The target is an HPt domain-containing protein from Paracoccaceae.

Target sequence: MGNPREAPVIDRERLQELRHEIGEEDFAEVVTMFLDEMRASLQDLRNTPAMAGQDALHGLRGSALNLGFTDFADACTKAEHRAAAGQPVDVVYLDWLFSESVSSVRTDLPATVA

Starting minibinder sequence: SLAERMAARRVRVLVKFFSIILKSQRDKESTLEVMRRNAGFFDGLSSSNVEEVYEELMENADEYSEEALEALEEFIEELLEERR

This is the structural model for those sequences.
């Protein structure tokens, strides 16, 4: 039952709940703030010794769940366990999966052009 | 005025963003780190705008963990100190 070529799993119901909570007027800006926060955390992770990366991974998981990035959140959980066990974290894979998750929800985001 | 409308919009957006962060049940350190990384969105806001963000967030304080509340209090105190 492996699906290596499928798009990342996104909880679109959660994304709709978030849209309701935020409201249409502010949804794009608030989602952009979450995406920017996740990008900053990925940047920190690239610059962090492996043992120190657990905090960044924990934060990434929380932000991912808020946006419904289910596959990315699962990957962050697994990476957190690896870091806790002293094993290397595959940041290149996390970067790729983050980008794929953003791409898969692009149609759910309103235009950002004023 | 335009400045007052822009500040009001920023307060509204910050309340929405931080409300979601606070409800996520993060530990204190992670929560405070996220808040501090986003402190620049408060640039140009007065002490009264910062207090407004705090007051609006606290309307839902029963939804936050104790650690999230501690992070919020510490962060708001830092912002207000900067504005003295």
């Amino acid at each position: 039952m492996g699906n290596p070529r499928e798009a990342p799993v996104i909880d679109r119901e959660r994304l709709q709940e978030l849209r309701h909570e935020i409201g249409e007027e502010d949804f794009a800006e608030v989602v952009t703030m979450f995406l920017d926060e996740m990008r900053a955390s990925l940047q920190d992770l690239r610059n962090t010794p492996a043992m120190a990366g657990q905090d960044a991974l924990h934060g990434l998981r929380g932000s991912a769940l808020n946006l419904g990035f289910t596959d990315f959140a699962d990957a962050c959980t697994k990476a957190e366990h690896r870091a806790a066990a002293g094993q290397p974290v595959d940041v290149v894979y996390l970067d790729w999966l983050f980008s794929e998750s953003v791409s898969s929800v692009r149609t759910d985001l309103p235009a950002t052009v004023a | 005025s335009l400045a007052e409308r822009m500040a009001a919009r920023r307060v509204r957006v910050l309340v929405k963003f931080f409300s979601i962060i606070l409800k996520s049940q993060r530990d204190k350190e992670s929560t405070l780190e996220v808040m501090r990384r986003n402190a620049g969105f408060f640039d140009g806001l007065s002490s009264s705008n910062v207090e407004e963000v705090y007051e609006e967030l606290m309307e839902n304080a029963d939804e936050y963990s104790e650690e999230a509340l501690e992070a919020l209090e510490e962060f708001i105190e830092e912002l207000l100190e900067e504005r003295r």

All structures and outcomes here are computed predictions, and none has been checked by experiment.

## Trial 1: I20M+F41L

I20M+F41L increases predicted affinity over the starting binder and becomes the working design. On the binder's first helix, I20 lies against target I22, F34 and N66; methionine keeps F34 and trades the others for L18. On the second helix, leucine at 41 meets target M33 just as phenylalanine does. Binder K16 also picks up target V30, and binder S24 reaches target S63. The longer, flexible methionine may fit this hydrophobic patch better, though the gain belongs to the pair.

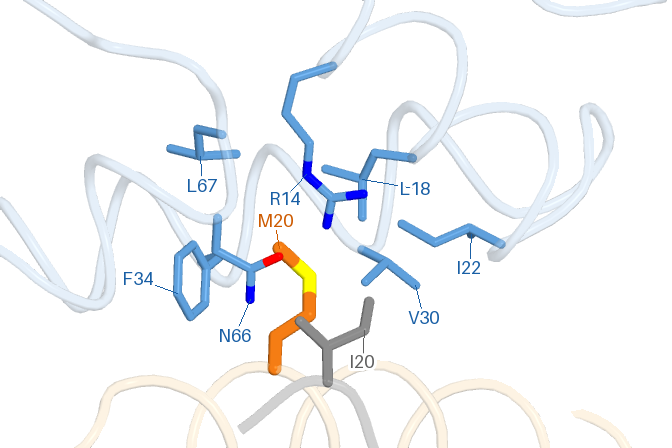
Binder I20M, with the old side chain in gray, the new one in orange, and target residues including L18, I22 and F34 in blue. Throughout, dashed lines are the polar contacts of just the one model drawn; the text goes by what most predictions agree on, which may be fewer bonds.

## Trial 2: R12F+R37K

With R12F+R37K, predicted affinity decreases. In the working design, R12 on the first helix forms a salt bridge with target D26, while R37 on the second pairs with target E37 and D44 and hydrogen-bonds to S41. Phenylalanine finds no stable partner, and the binder docks differently, with the lysine beside target E17. The arginines probably help position the helices over the target's acidic surface, and both are retained.

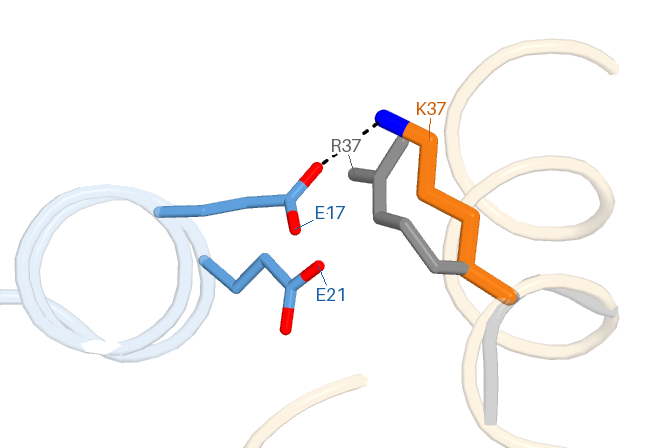
R37K near target E17 and E21, with the old binder superposed on the new pose.

## Trial 3: M20Q+R37F

M20Q+R37F brings a large predicted loss. Glutamine at 20 still touches target L18 but leaves F34, hydrogen-bonding to R14 and E21 as the binder shifts. Phenylalanine at 37 rests against target E37, S41 and G59, but cannot supply arginine's salt bridges or hydrogen bond. The likely problem is mismatched chemistry: a polar amide at a hydrophobic patch, and a nonpolar ring at an acidic one.

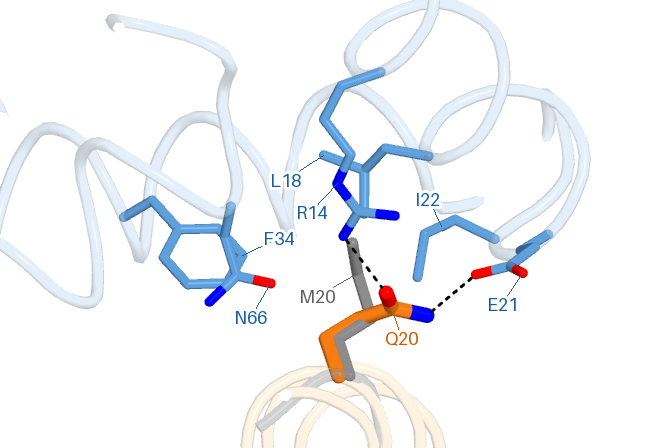
M20Q among target R14, L18, E21 and F34, with the old binder laid onto the new pose.

## Trial 4: V13I+Q25L

Predicted affinity decreases sharply with V13I+Q25L. Binder V13, on the first helix, sits against target E29 and M33, whereas the isoleucine ends up by target F34 and E37 in a different binding mode. Position 25 is in the binder's loop and has no lasting target contact as either glutamine or leucine. The contacts do not reveal which mutation drives the rearrangement.

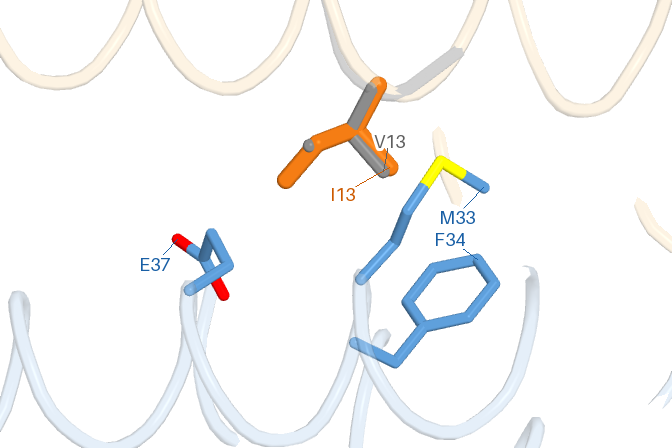
V13I beside target M33, F34 and E37, with the old binder overlaid on the new pose.

## Trial 5: Q25R+R37S

The combination Q25R+R37S gives a predicted loss. Arginine lets loop position 25 reach target G59, and binder I21 gains a contact with target F34. Serine at 37, however, only grazes target E37, giving up the salt bridges to E37 and D44 and the hydrogen bond to S41. Losing that network plausibly outweighs the additions, even though binder E33 is no longer close to the like charge of target D44.

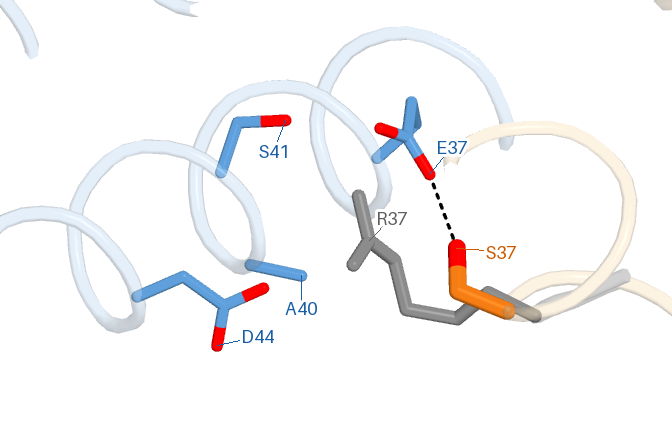
R37S facing target E37, A40, S41 and D44.

## Trial 6: S24W+L41E

S24W+L41E leaves predicted affinity about the same, so neither mutation is carried forward. At the end of the binder's first helix, S24 touches target S63; tryptophan instead lies against G62 and L65 and hydrogen-bonds to the G62 backbone. Glutamate at 41 preserves the contact with target M33, presumably through its aliphatic stem. Both positions look tolerant, although opposing effects could be cancelling.

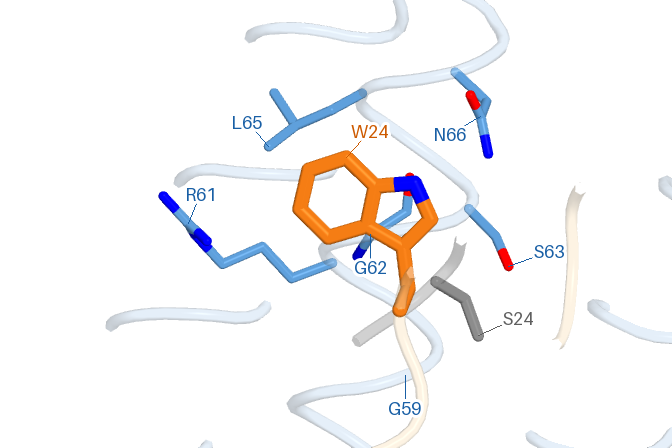
S24W alongside target G62, S63, L65 and their neighbours.

## Trial 7: R9Y+M20Q

R9Y+M20Q decreases predicted affinity steeply. In the working design, R9 on the first helix pairs with target E29, and M20 nestles against target L18 and F34. The variant cannot be placed reliably on the target, so there are no new contacts to interpret. Glutamine at 20 again accompanies a large loss, which suggests a need for a hydrophobic side chain, but each time an arginine has been removed too.

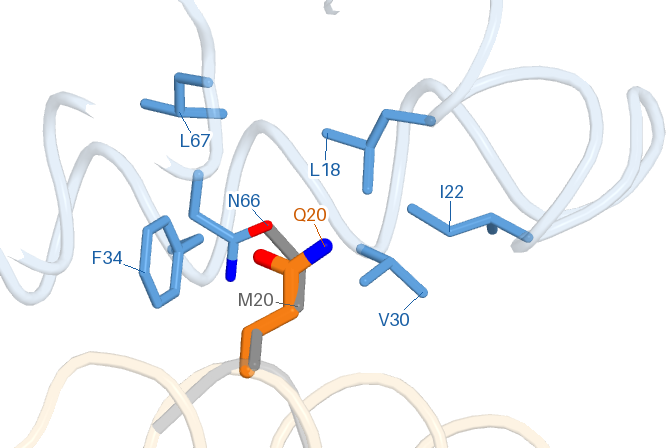
M20Q near target L18, I22 and F34, with the variant laid onto the earlier design's pose.

## Trial 8: S24R+D27E

Predicted affinity is essentially unchanged by S24R+D27E, and the working design stands. The binder nevertheless adopts another pose: position 24 leaves target S63, and the arginine pairs with target E25, touches I22 and hydrogen-bonds to its backbone. In the loop, binder D27 sits near the like charge of target D55, whereas glutamate has no consistent partner. The new interactions may simply balance those given up.

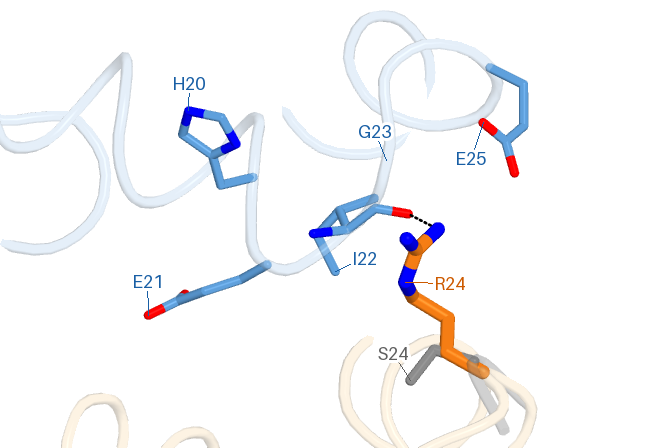
S24R by target I22, G23 and E25, with the old binder superposed on the new pose.

## Trial 9: R9Y+D27V

For R9Y+D27V, the predicted loss is large. Tyrosine cannot keep the salt bridge from binder R9 to target E29, and it turns up against target A40 in a rearranged complex. Valine at 27 removes the charge near target D55 but makes no stable contact. Since R9Y also features in trial 7, it is a reasonable suspect, though neither trial tests it alone.

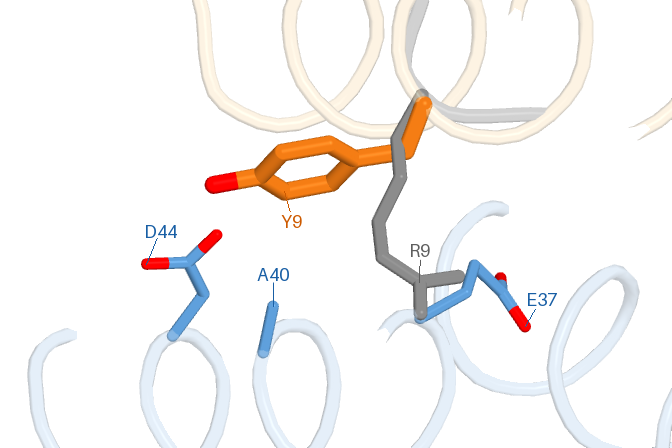
R9Y near target E37, A40 and D44, with the old binder overlaid on the new pose.

## Trial 10: F17L+V34K

F17L+V34K causes a large decrease in predicted affinity. Binder F17 projects from the first helix onto target M33, F34 and E37, and binder V34 meets that same E37 from the second helix. Lysine might seem a natural partner for the glutamate, but the variant yields no trustworthy pose. One possibility is that leucine cannot cover the surface occupied by the aromatic ring.

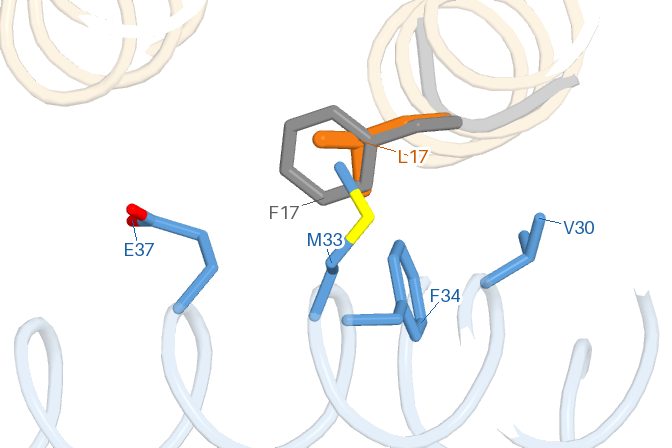
F17L with target V30, M33, F34 and E37, the variant placed on the earlier design's pose.

## Trial 11: F17V+D27E

With F17V+D27E, predicted affinity decreases greatly. Valine at 17 touches target V30 and F34 but lets go of M33 and E37, while glutamate at 27 has no regular contact. The binder shifts, breaking the salt bridges from its R9 and R12 to target E29 and D26. D27E was part of a neutral pair in trial 8, so suspicion falls mainly on shrinking F17.

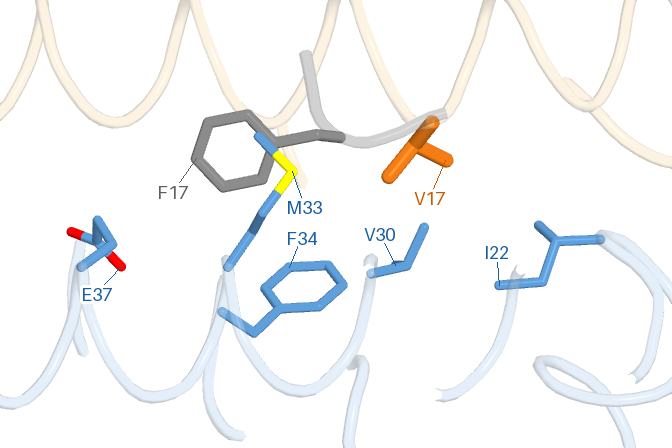
F17V among target I22, V30, M33, F34 and E37.

## Trial 12: M20I+D27E

M20I+D27E produces a predicted loss. Restoring the starting isoleucine keeps target F34 but exchanges L18 for I22, and the pose shifts. Glutamate at 27 once more finds nothing to hold. This supports the idea that methionine's reach toward target L18 contributes to the gain in trial 1, although the accompanying loop mutation prevents a clean comparison.

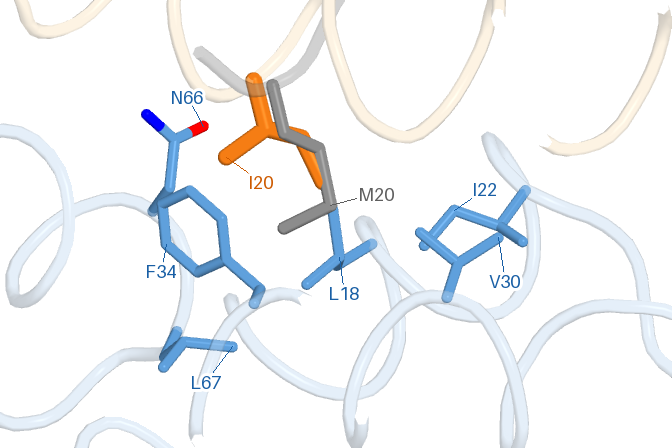
M20I beside target L18, I22, F34 and nearby residues.

## Trial 13: V13I+S30V

With V13I+S30V, predicted affinity increases, and both mutations enter the working design. Isoleucine at 13 keeps valine's contacts with target E29 and M33 and extends to target D26 and V30. On the second helix, binder S30 only brushes target D55, whereas valine settles against D55 and A56. Binder I21 also gains target F34. Slightly larger nonpolar side chains seem to fill available space here. V13I accompanied a large loss in trial 4, so its effect may depend on its partner, or Q25L may have caused that loss.

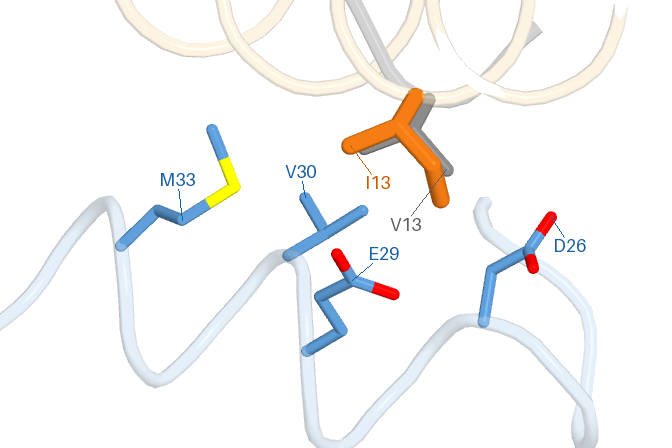
V13I against target D26, E29, V30 and M33.

## Trial 14: K16H+D27K

K16H+D27K leads to a large predicted loss against the updated working design. Binder K16, on the first helix, runs along target I22, D26 and V30, forming a salt bridge with D26 and a hydrogen bond to the I22 backbone. Histidine instead hydrogen-bonds to target E29 and touches M33 in a different pose. Lysine at 27 makes no steady contact, despite a charge that would complement target D55. A shorter, mostly neutral histidine probably cannot replace lysine's combination of reach and charge.

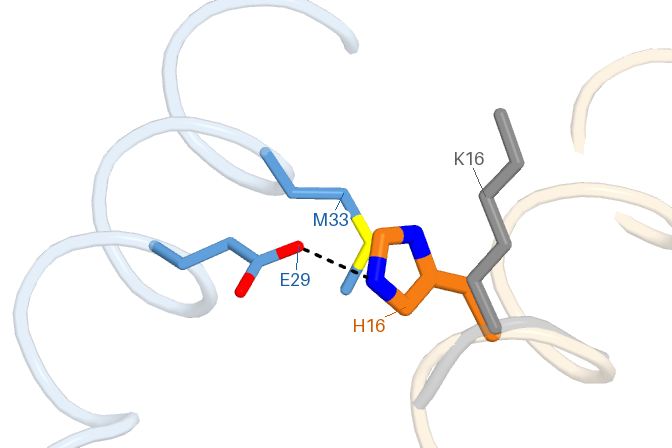
K16H near target E29 and M33, with the old binder laid onto the new pose.

## Trial 15: F17L+L41I

F17L+L41I sharply decreases predicted affinity. The binder docks another way, with position 17 moving from target M33, F34 and E37 to I22, and position 41 from target M33 to F34. Both mutations preserve hydrophobicity, so shape seems to matter. Position 41 has accommodated quite different side chains, which makes removal of the ring at 17 the likelier cause.

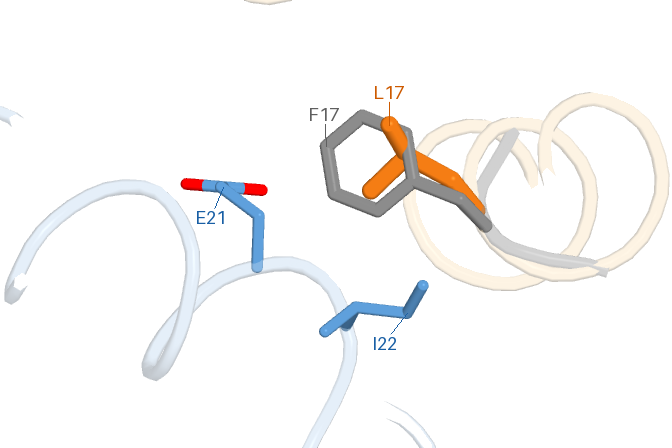
F17L by target E21 and I22, with the old binder superposed on the new pose.

## Trial 16: I13L+V34A

I13L+V34A makes no appreciable difference to predicted affinity and is not adopted. Leucine at 13 holds target D26 and E29 but loses V30 and M33, while alanine at 34 still reaches target E37. Elsewhere, binder Q25 gains a hydrogen bond to target S63, and binder R37 touches target S41 without hydrogen-bonding to it. These positions appear to allow some variation among aliphatic side chains.

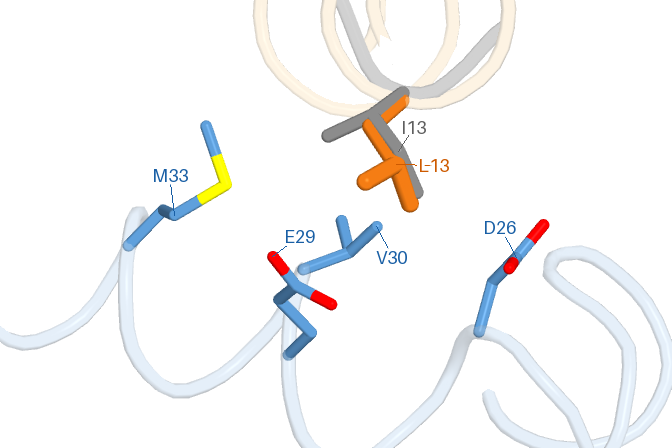
I13L with target D26, E29, V30 and M33.

## Trial 17: R9H+S24N

After R9H+S24N, predicted affinity holds roughly level, and the working design is kept. Histidine at 9 replaces the salt bridge to target E29 with a hydrogen bond. Asparagine at 24 stays against target G62 and hydrogen-bonds to S63, which serine only touches. Set beside the tyrosine variants, this suggests that position 9 may manage without a full positive charge provided it still engages target E29.

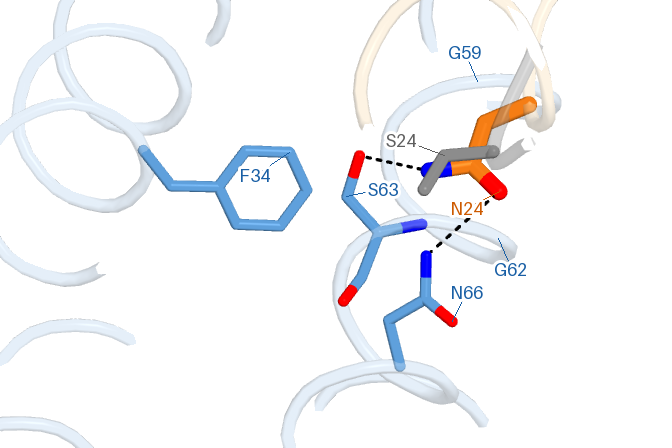
S24N near target G59, G62, S63 and N66.

## Trial 18: F17V+R37K

F17V+R37K results in a large predicted loss. In an altered binding mode, valine at 17 meets target V30 in place of M33, F34 and E37. Lysine at 37 abandons target E37, A40, S41 and D44 and merely skims E17 and E21. As in trial 2, keeping the positive charge does not preserve the network, perhaps because it needs arginine's broad guanidinium group. F17V could also account for much of this loss.

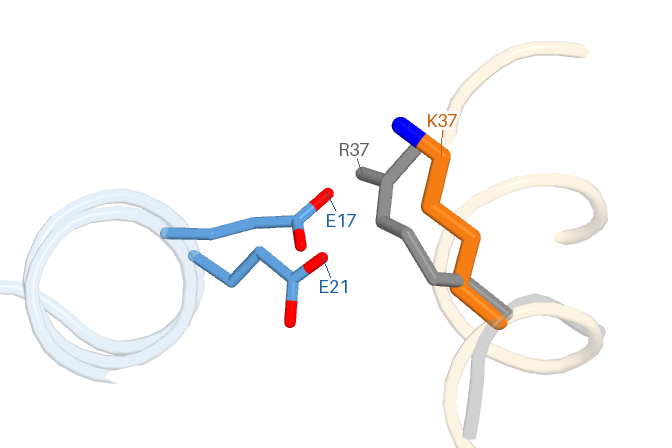
R37K beside target E17 and E21, with the old binder overlaid on the new pose.

## Trial 19: K23R+V30E

K23R+V30E decreases predicted affinity and is set aside. Binder K23, on the first helix, has no stable contact in the working design, while arginine there approaches target R14. Glutamate at binder position 30 loses valine's contact with target A56 and puts a carboxylate beside D55. Each mutation brings like charges together, so repulsion is a plausible explanation. Binder I21 also loses target F34.

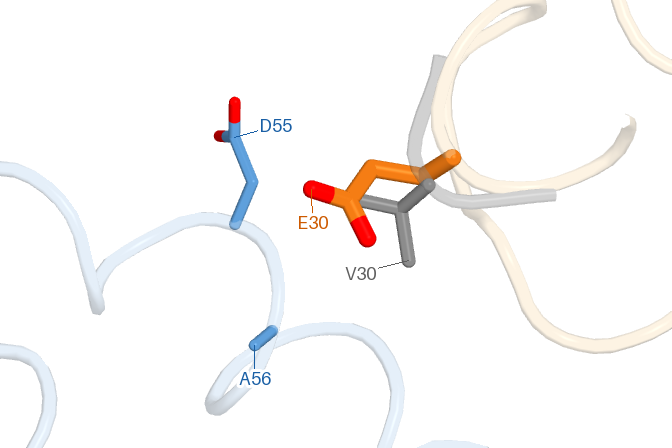
Binder V30E next to target D55 and A56.

## What this target wants from a binder

The best design comes from trial 13 and carries V13I+I20M+S30V+F41L. It shows a large predicted gain in affinity over the start, with a confidently modelled interface.

Final sequence: SLAERMAARRVRILVKFFSMILKSQRDKEVTLEVMRRNAGLFDGLSSSNVEEVYEELMENADEYSEEALEALEEFIEELLEERR

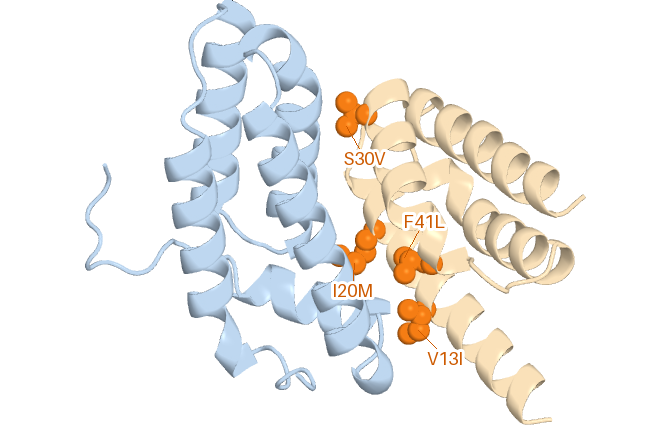
The whole final complex, with the target in pale blue, the binder in pale orange, and side chains that differ from the start as orange spheres.

Because mutations come in pairs, preferences at single positions are inferences. The predictions favor a hydrophobic face on the binder's first helix, covering target L18, V30, M33 and F34. Its centre is F17, supported by methionine at 20, I21, and an aliphatic residue such as isoleucine at 13. On the second helix, valine at 30 suits target D55 and A56, and a small nonpolar residue at 34 fits against target E37.

Around this core, the predictions favor basic side chains facing the target's acids: binder R12 toward E25 and D26, K16 toward D26 and the I22 backbone, and R37 toward E37, S41 and D44. Binder position 9 appears to need a donor that reaches target E29, while 24 and 41 are more permissive.

The predictions disfavor shrinking binder F17, putting glutamine at 20 or tyrosine at 9, replacing R12, K16 or R37, and bringing new like charges up to target D55 or R14.